The target is a putative bacterial pre-16S rRNA nuclease, or possibly one domain of it: MRILGIDYGEKRVGLAISSPVGFIAQGLPTIERMEGKDYLEELADVIKENEVEEIVVGLPKNMNGSIGEKAEEVLVLVETLKSKFNLPVHTFDERLTTVRAHRAMAGVKMSKKGKKKRVDMIAAQFILQAYLDQNSRSAEQDWEDE

The starting binder is an antibody Fv: VH: QVQLQQSGADLVRPGASVKLSCTASGFEITEYLIHWVKQRPEQGLEWIGRIEAGDGKTKYAPKFQDKATLTADTSSNTAYLQLSSLTSEDTAVYYCGRLVQGFSWGQGTTLTVSS VL: DIVMTQSQKLMSTSVGDRVSITCKASQIVEDLIAWYQQKPGQSPKPLIYLISTRLTGVPDRFTGSGSGTDFTLTINNVQSDDLADYFCLQFKPSLLTFGAGTKLELK

Predicted starting complex, target first:
Amino acid sequence: MRILGIDYGEKRVGLAISSPVGFIAQGLPTIERMEGKDYLEELADVIKENEVEEIVVGLPKNMNGSIGEKAEEVLVLVETLKSKFNLPVHTFDERLTTVRAHRAMAGVKMSKKGKKKRVDMIAAQFILQAYLDQNSRSAEQDWEDE
Amino acid sequence: QVQLQQSGADLVRPGASVKLSCTASGFEITEYLIHWVKQRPEQGLEWIGRIEAGDGKTKYAPKFQDKATLTADTSSNTAYLQLSSLTSEDTAVYYCGRLVQGFSWGQGTTLTVSS
Amino acid sequence: DIVMTQSQKLMSTSVGDRVSITCKASQIVEDLIAWYQQKPGQSPKPLIYLISTRLTGVPDRFTGSGSGTDFTLTINNVQSDDLADYFCLQFKPSLLTFGAGTKLELK
């Protein structure tokens, strides 16, 4: 099962894909958003090339757990992805995943722009990995339909 | 069930201020953005702005920047729209709304500004 | 600012007809289009969001379509209960902009 993890941003879309076995999240190249260009077309290519069967999107809630402007945009994106690709789309609370990505980049020397791209990819990877880990626990304990 | 209950119709004089209320049930207003719109029959629907009740951050349409003030009281689960320096142009129906995870609008508050 | 244009202010129809209401955005809005129905004396009721997704309880005779800047709400087999004002709405980037509305009435 191939699951695509997404870290949605105004300027960049961080991406990760589950391994063919379905247990490990692997980073993919980040999509740069450009004025006048629809990133959903680039995303469609990624979905086709990787034979994606499910999408998980990080939900950037405010630290207090509320749905702010960024999270509202993500919830609209989630519905857009469901409609456009006819795939299951789930959210995952990403409040601490960006902090973990910055910690993973600690001590690494690179340009400010290169570091931001790497953080976005690592954040998508953490989102997807956490979802895969939670999904394993759910499957083990699940006596109800999903 | 997600509901937004708005205050009743109000009749006010030009130059006054008014504060319209919007009380949520079925969710906490700190969980979502609360949007406000104005409707005049000949001008259709106009977005006024929105509030993040949890941190008080607001955003306004340029037309309403100097007319409207959005606030919230999380203890009463209520959002507010204050309109100042009222004129006949402010005569309208005002709606509050939540636009994600269950689209819901309040029933509207009719405001009449008349001498 | 994004401008949403509904060029048809009034449309007359008959029960059983198929009606198409159009909405044009001044720039690309990435599927962030919703349609609202409003009957006299009532608040706006959402019908469709994200161009084509019907909200719960909305009959399947209501369909949405379009892409880029051109969007359409289609009502198949119009019923008398469908006579109302119809508005398009967009909220990119997290701003709400409404069309002026299209009134649907009987011939």

Numbering runs sequentially along each chain. Antibody residues carry a VH or VL label, and unlabelled residues belong to the target. The site centres on a target helix that mixes acidic E69, E72 and E79 with nonpolar L75 and V76, preceded by a loop containing N62, I67 and G68.

At the start, VH R50 and VH K59 form salt bridges with E69, VH L33 rests against G68 and E72, and VH V100 meets E72 and L75. VL F91 covers V76, VL L50 lies against E79 and T80, and VL E30 pairs with R33 off to one side.

Each mutant is compared with the parent, meaning the best design so far. All structures and effects on binding here come from computation rather than experiment.

## Mutant 1: VL position 94

VL S94N leaves predicted affinity essentially unchanged, and the parent stays. The serine in CDR-L3 sits against E69, while asparagine only grazes it, which suggests that this contact contributes little.

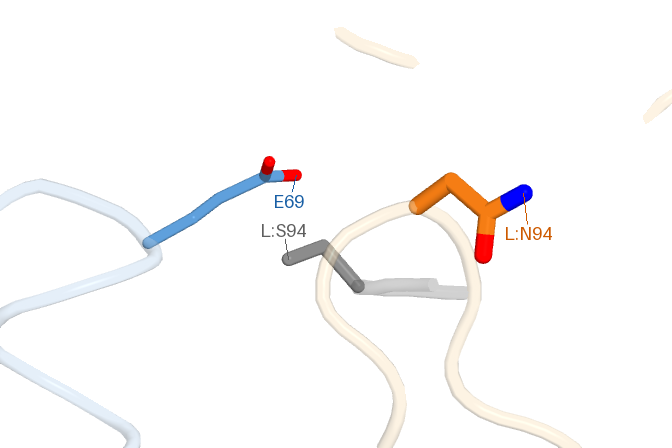
VL S94N is shown beside target E69, with the old side chain gray, the new one orange and the target residue blue. Here and below, any dashes link polar atoms that lie close in one sampled model; the discussion ignores those that don't recur across predictions.

## Mutant 2: Two basic residues in CDR-H2

VH R50I with VH K59E is predicted to weaken binding greatly. Both original residues form salt bridges with E69, and the mutant cannot be placed reliably on the target. Removing one positive charge and reversing the other probably leaves E69 facing a repulsive surface.

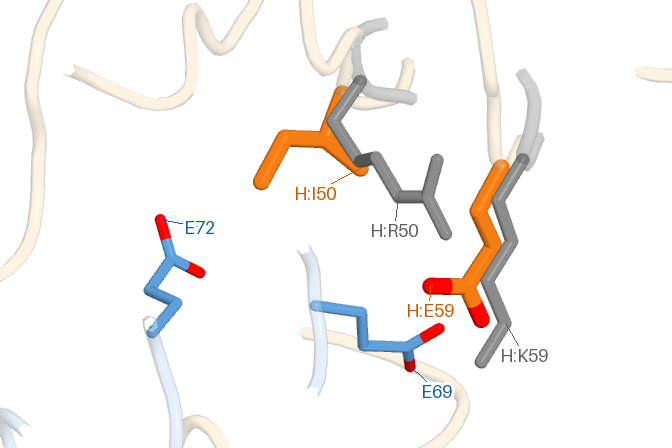
VH R50I and VH K59E are overlaid on the parent's pose near target E69 and E72.

## Mutant 3: Acidic edits in both chains

The mutant with VH L33D and VL D31E ranks far lower. In the parent, VH L33 lies against G68 and E72, while VL D31 only skims T80 and K84. The new binding geometry is uncertain, but a carboxylate beside E72 is a plausible source of trouble.

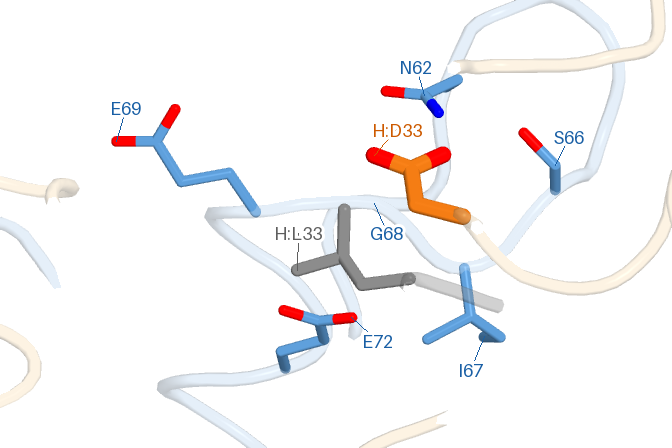
VH L33D is shown with target N62, I67, G68, E69 and E72.

## Mutant 4: Larger side chains in four loops

Combining VH L33K, VH E52F, VH V100I and VL L50F is expected to give a much weaker binder. The original residues span the site, from the hydrogen bond between VH E52 and N62 to the contacts of VL L50 with E79 and T80. No dependable pose emerges. Crowding is possible, but no single edit can be blamed.

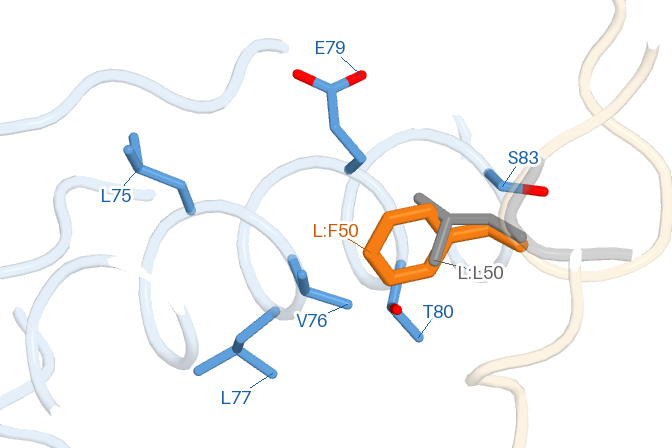
VL L50F is overlaid on the parent's pose near target V76, E79, T80 and S83.

## Mutant 5: An aromatic at VH 33, with other edits

Predicted affinity falls with VH L33F, VH E52D, VL L32I and VL P93L. In the parent, both VH residues sit against G68, whereas the two VL residues make only glancing contacts. The mutant's placement is unresolved. A ring may fit poorly at VH 33, or the shorter acid at VH 52 may fail to reach N62.

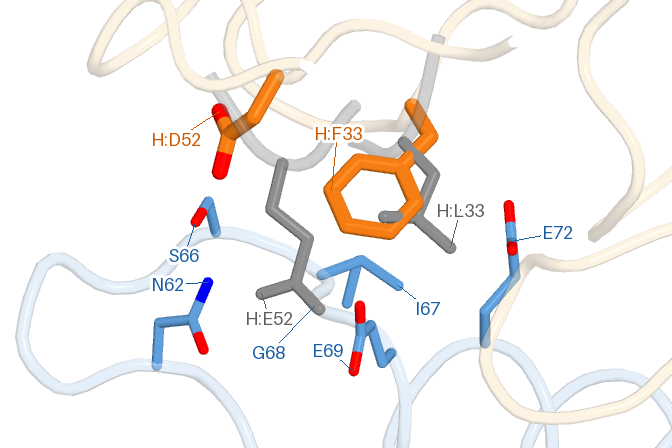
VH L33F and VH E52D are shown with target N62, G68, E69 and E72.

## Mutant 6: Glycine in VH and charges in VL

Together, VH L33G, VL E30D, VL D31R and VL S94D are predicted to destabilize the complex severely. With no trustworthy pose, only the old contacts offer clues. Glycine removes the side chain that meets G68 and E72, the shorter acid at VL 30 may strain the bridge to R33, and VL D94 may repel E69.

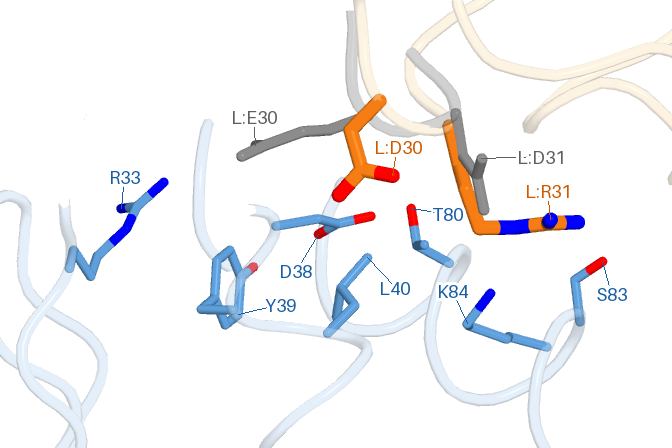
VL E30D and VL D31R are overlaid on the parent's pose near target R33, Y39, T80 and K84.

## Mutant 7: VH 50 and VL 32

With VH R50K and VL L32H, predicted affinity rises sharply. Lysine keeps the salt bridge to E69 and also nestles against that residue. Histidine settles onto V76, which leucine hardly reached.

Nearby, VH D55 gains a hydrogen bond to N62, VH L33 reaches I67 and VH L99 meets E72, while VH V100 withdraws from E72 and L75. The gain may reflect a better overall fit, and it cannot be assigned to either edit alone. Both are carried into the new parent.

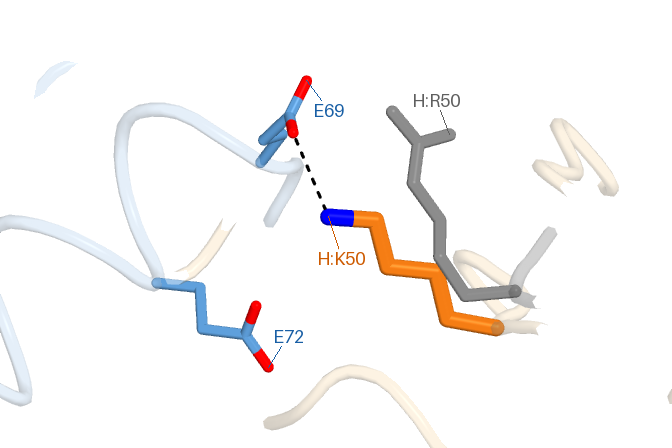
VH R50K is shown with target E69 and E72.

## Mutant 8: Edits across four loops

VH D55P, VH L99I, VL E30I and VL P93T are predicted to weaken binding. Each position gives something up: the VH D55 hydrogen bond to N62, the VH L99 contact with V76, the VL E30 salt bridge to R33 and the VL P93 contact with E73. Any of these losses could contribute.

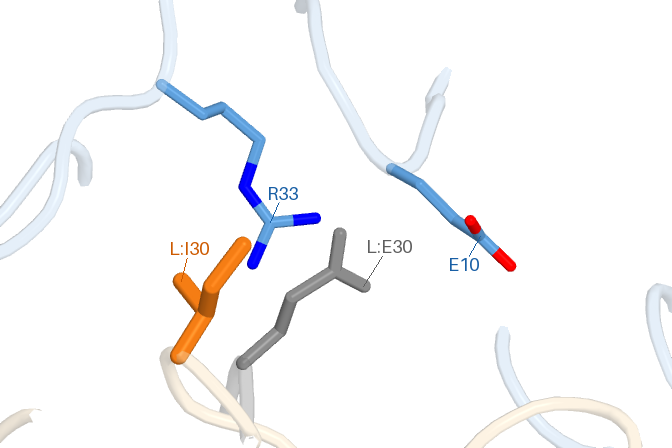
VL E30I is shown with target E10 and R33, with the parent overlaid on the new pose.

## Mutant 9: Arginine at VH 50, with other edits

The combination of VH K50R, VH Q101P, VL S52D and VL P93A ranks lower. Arginine keeps the same kinds of contact with E69 as lysine, and VL 52 stays clear of the target, so their contacts do not explain the drop. Likelier causes are the lost backbone hydrogen bond from VH 101 to E79, which proline cannot donate, and the lost contact between VL 93 and E73.

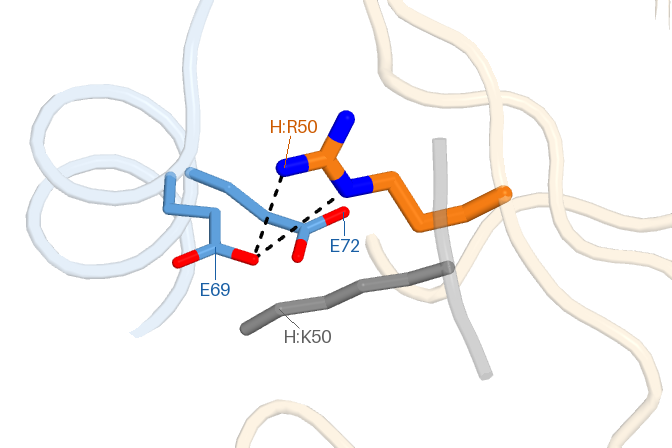
VH K50R is shown with target E69 and E72.

## Mutant 10: CDR-H1 and two VL positions

A design carrying VH T30I, VH E31V, VL H32F and VL L50S is expected to be a weaker binder. The local contacts look reasonable: phenylalanine reaches E73 as well as V76, serine hydrogen-bonds to T80 and the V76 backbone, and VH V31 makes a backbone hydrogen bond with I67.

However, VL 50 leaves E79, VH L33 leaves I67, VH E52 leaves G68 and VH D55 loses its bond to N62. These losses may outweigh the gains, so it pays to inspect the whole interface.

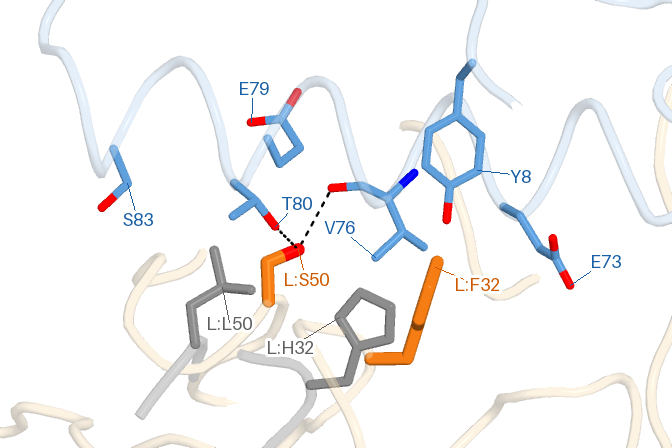
VL L50S and VL H32F are shown with target E73, V76, E79 and T80.

## Mutant 11: Both CDR3 loops

VH V100S with VL S94I is predicted to destabilize the complex. Both positions make only faint contacts before and after, VH 100 around E79 and VL 94 at E69. The contacts offer no clear explanation.

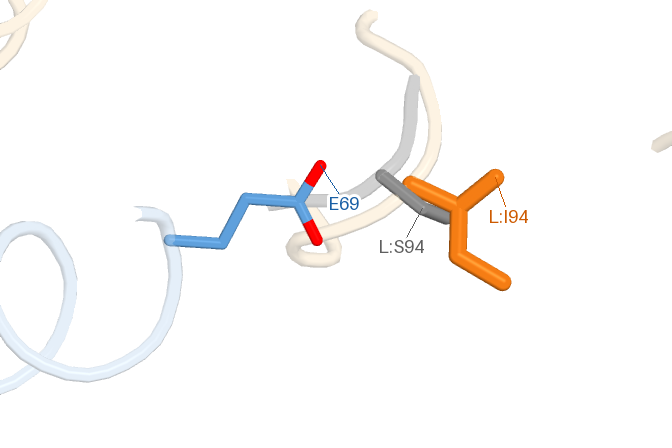
VL S94I is shown beside target E69, with the parent overlaid on the new pose.

## Mutant 12: VH loops and the VL framework

Predicted affinity falls steeply with VH L33Y, VH D55S, VH L99A and VL Y49D. In the parent, VH L33 fits against I67, G68, E69 and E72, VH D55 bonds to N62, and VH L99 covers E72 and V76. The mutant has no well-defined pose. Enlarging one leucine and trimming the other may spoil the fit, and VL D49 could repel nearby E79.

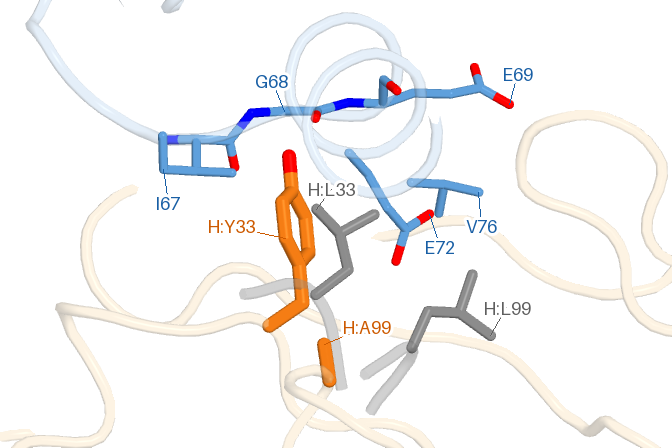
VH L33Y and VH L99A are overlaid on the parent's pose near target I67, G68, E69, E72 and V76.

## Mutant 13: VH position 100

VH V100R is predicted to strengthen binding. Valine only brushes E79, whereas arginine lies along E72, L75 and V76 and forms a salt bridge with E72. Its chemistry appears to suit this helix, offering a hydrocarbon stem to the nonpolar residues and a positive tip to the acid.

Elsewhere, VL D31 gains a hydrogen bond to T80, VH H35 loses one to E72, and packing loosens at VH L33 and VH K50. As the only edit, VH V100R earns credit for the net gain and joins the parent.

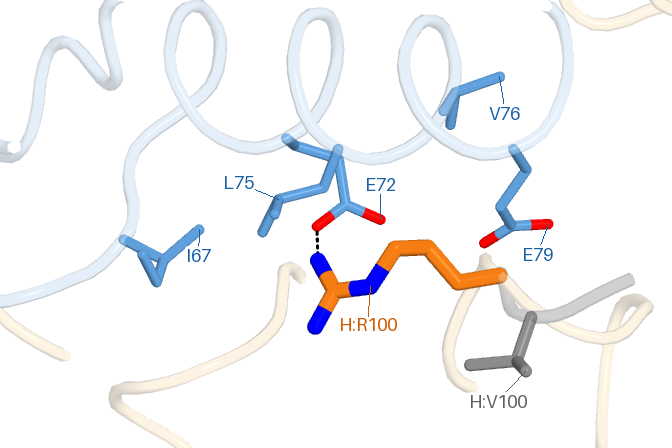
VH V100R is shown with target E72, L75, V76 and E79.

## Mutant 14: Around the rim

With VH E31Y, VH Q101R, VL D31A and VL T53L, the design ranks far lower. Alanine cannot keep the side-chain hydrogen bond from VL D31 to T80, but the other original residues touch the target only lightly. The new pose is unreliable, and the old contacts do not account for so large a drop.

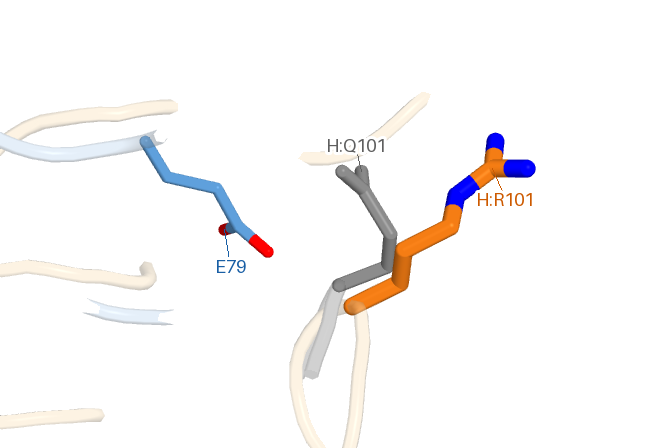
VH Q101R is overlaid on the parent's pose beside target E79.

## Mutant 15: Tyrosine at VH 99, with other edits

VH T30E, VH Y32S, VH L99Y and VL D31N are expected to make a far weaker binder. The hydrogen bonds from VH 30 to I67 and from VL 31 to T80 survive. The new tyrosine spreads over E72, V76 and E79, where this parent's leucine has no lasting contact. Meanwhile, VH R100 loses its salt bridge to E72 and its contact with L75, suggesting that tyrosine displaces a more valuable neighbour.

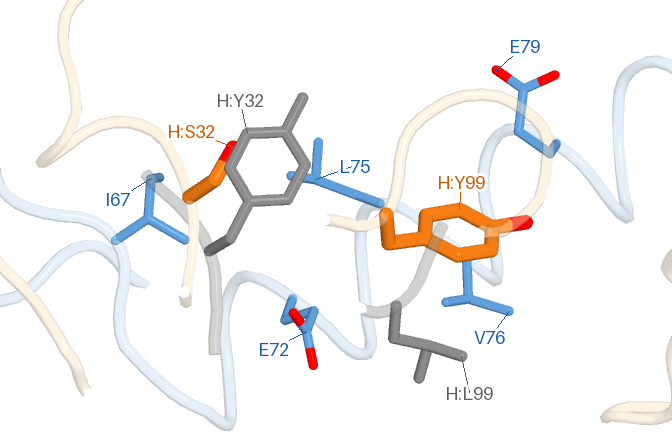
VH L99Y and VH Y32S are shown with target I67, E72, L75, V76 and E79.

## Mutant 16: VL 94 in a different parent

VL S94N, tried on the current parent, ranks about level with it and is not kept. Serine now hydrogen-bonds to E69, and asparagine again makes only slight contact. Even this hydrogen bond seems dispensable.

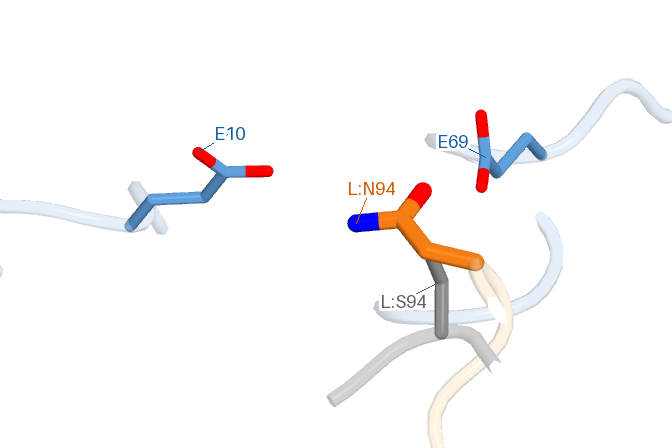
VL S94N is shown with target E10 and E69.

## Mutant 17: An aromatic at VL 31, with VH edits

VH D55E, VH T58A, VH F103G and VL D31F are together predicted to stabilize the complex. At VL 31, a hydrogen bond to T80 gives way to a ring lodged against L40, V76, L77 and T80, although VL H32 loses its hold on V76. VH 55 trades its hydrogen bond with N62 for packing, and VH 58 and VH 103 have no persistent target contact before or after.

Covering the largely nonpolar patch is the most plausible source of the gain, though no mutant isolates it. All four edits are kept.

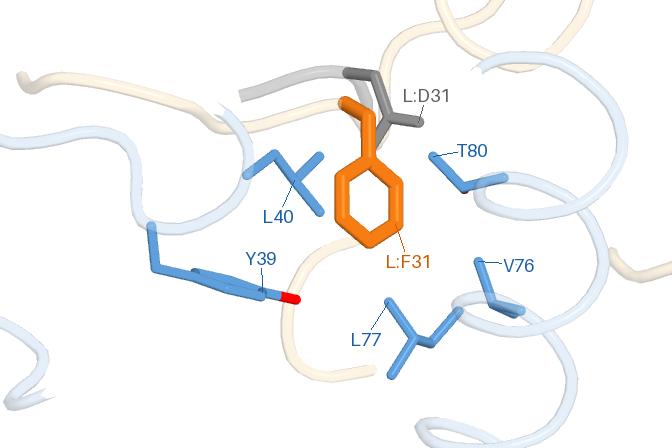
VL D31F is shown with target Y39, L40, V76, L77 and T80.

## The resulting design

Mutant 17 is the best design overall and ranks far higher than the start, with a confidently modelled interface. It carries VH R50K, VH D55E, VH T58A, VH V100R, VH F103G, VL D31F and VL L32H.

Final sequence: VH: QVQLQQSGADLVRPGASVKLSCTASGFEITEYLIHWVKQRPEQGLEWIGKIEAGEGKAKYAPKFQDKATLTADTSSNTAYLQLSSLTSEDTAVYYCGRLRQGGSWGQGTTLTVSS VL: DIVMTQSQKLMSTSVGDRVSITCKASQIVEFHIAWYQQKPGQSPKPLIYLISTRLTGVPDRFTGSGSGTDFTLTINNVQSDDLADYFCLQFKPSLLTFGAGTKLELK

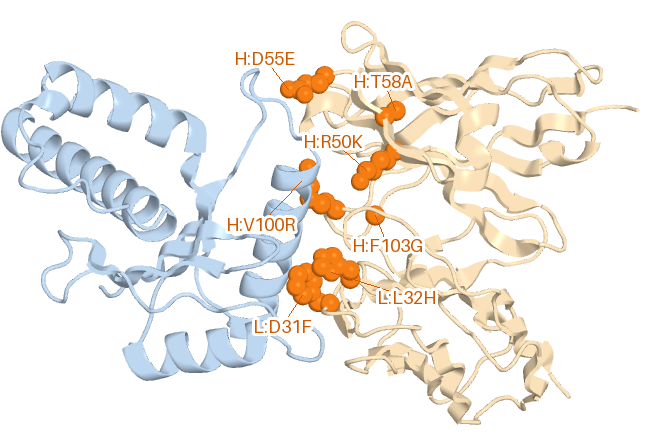
The final complex shows the target in pale blue and the binder in pale orange, with side chains that differ from the start as orange spheres.

## What this target wants

The predictions favor long, positive side chains facing the acidic helix: lysine at VH 50 for E69, and arginine at VH 100 for E72 and the adjoining L75 and V76. The arginine has the most direct support. They also favor nonpolar cover around V76, supplied by VL F91 and by VL F31, which extends to L40 and L77.

Around this core, the favored design keeps leucine at VH 33 against G68, E69 and E72, and glutamate at VL 30 opposite R33. Backbone hydrogen bonds link VH T30 to I67, VH G54 to N64 and VH Q101 to E79, with VL Y49 and VL L50 also meeting E79. VL 94 accepts either serine or asparagine.

The predictions disfavor stripping positive charge from around E69, and placing a bulky residue at VH 99 beside the arginine. Every mutant that replaces VH L33, whether with a charged residue, an aromatic or glycine, also ranks lower. These warnings come from combined edits, so they mark likely risks rather than isolated causes.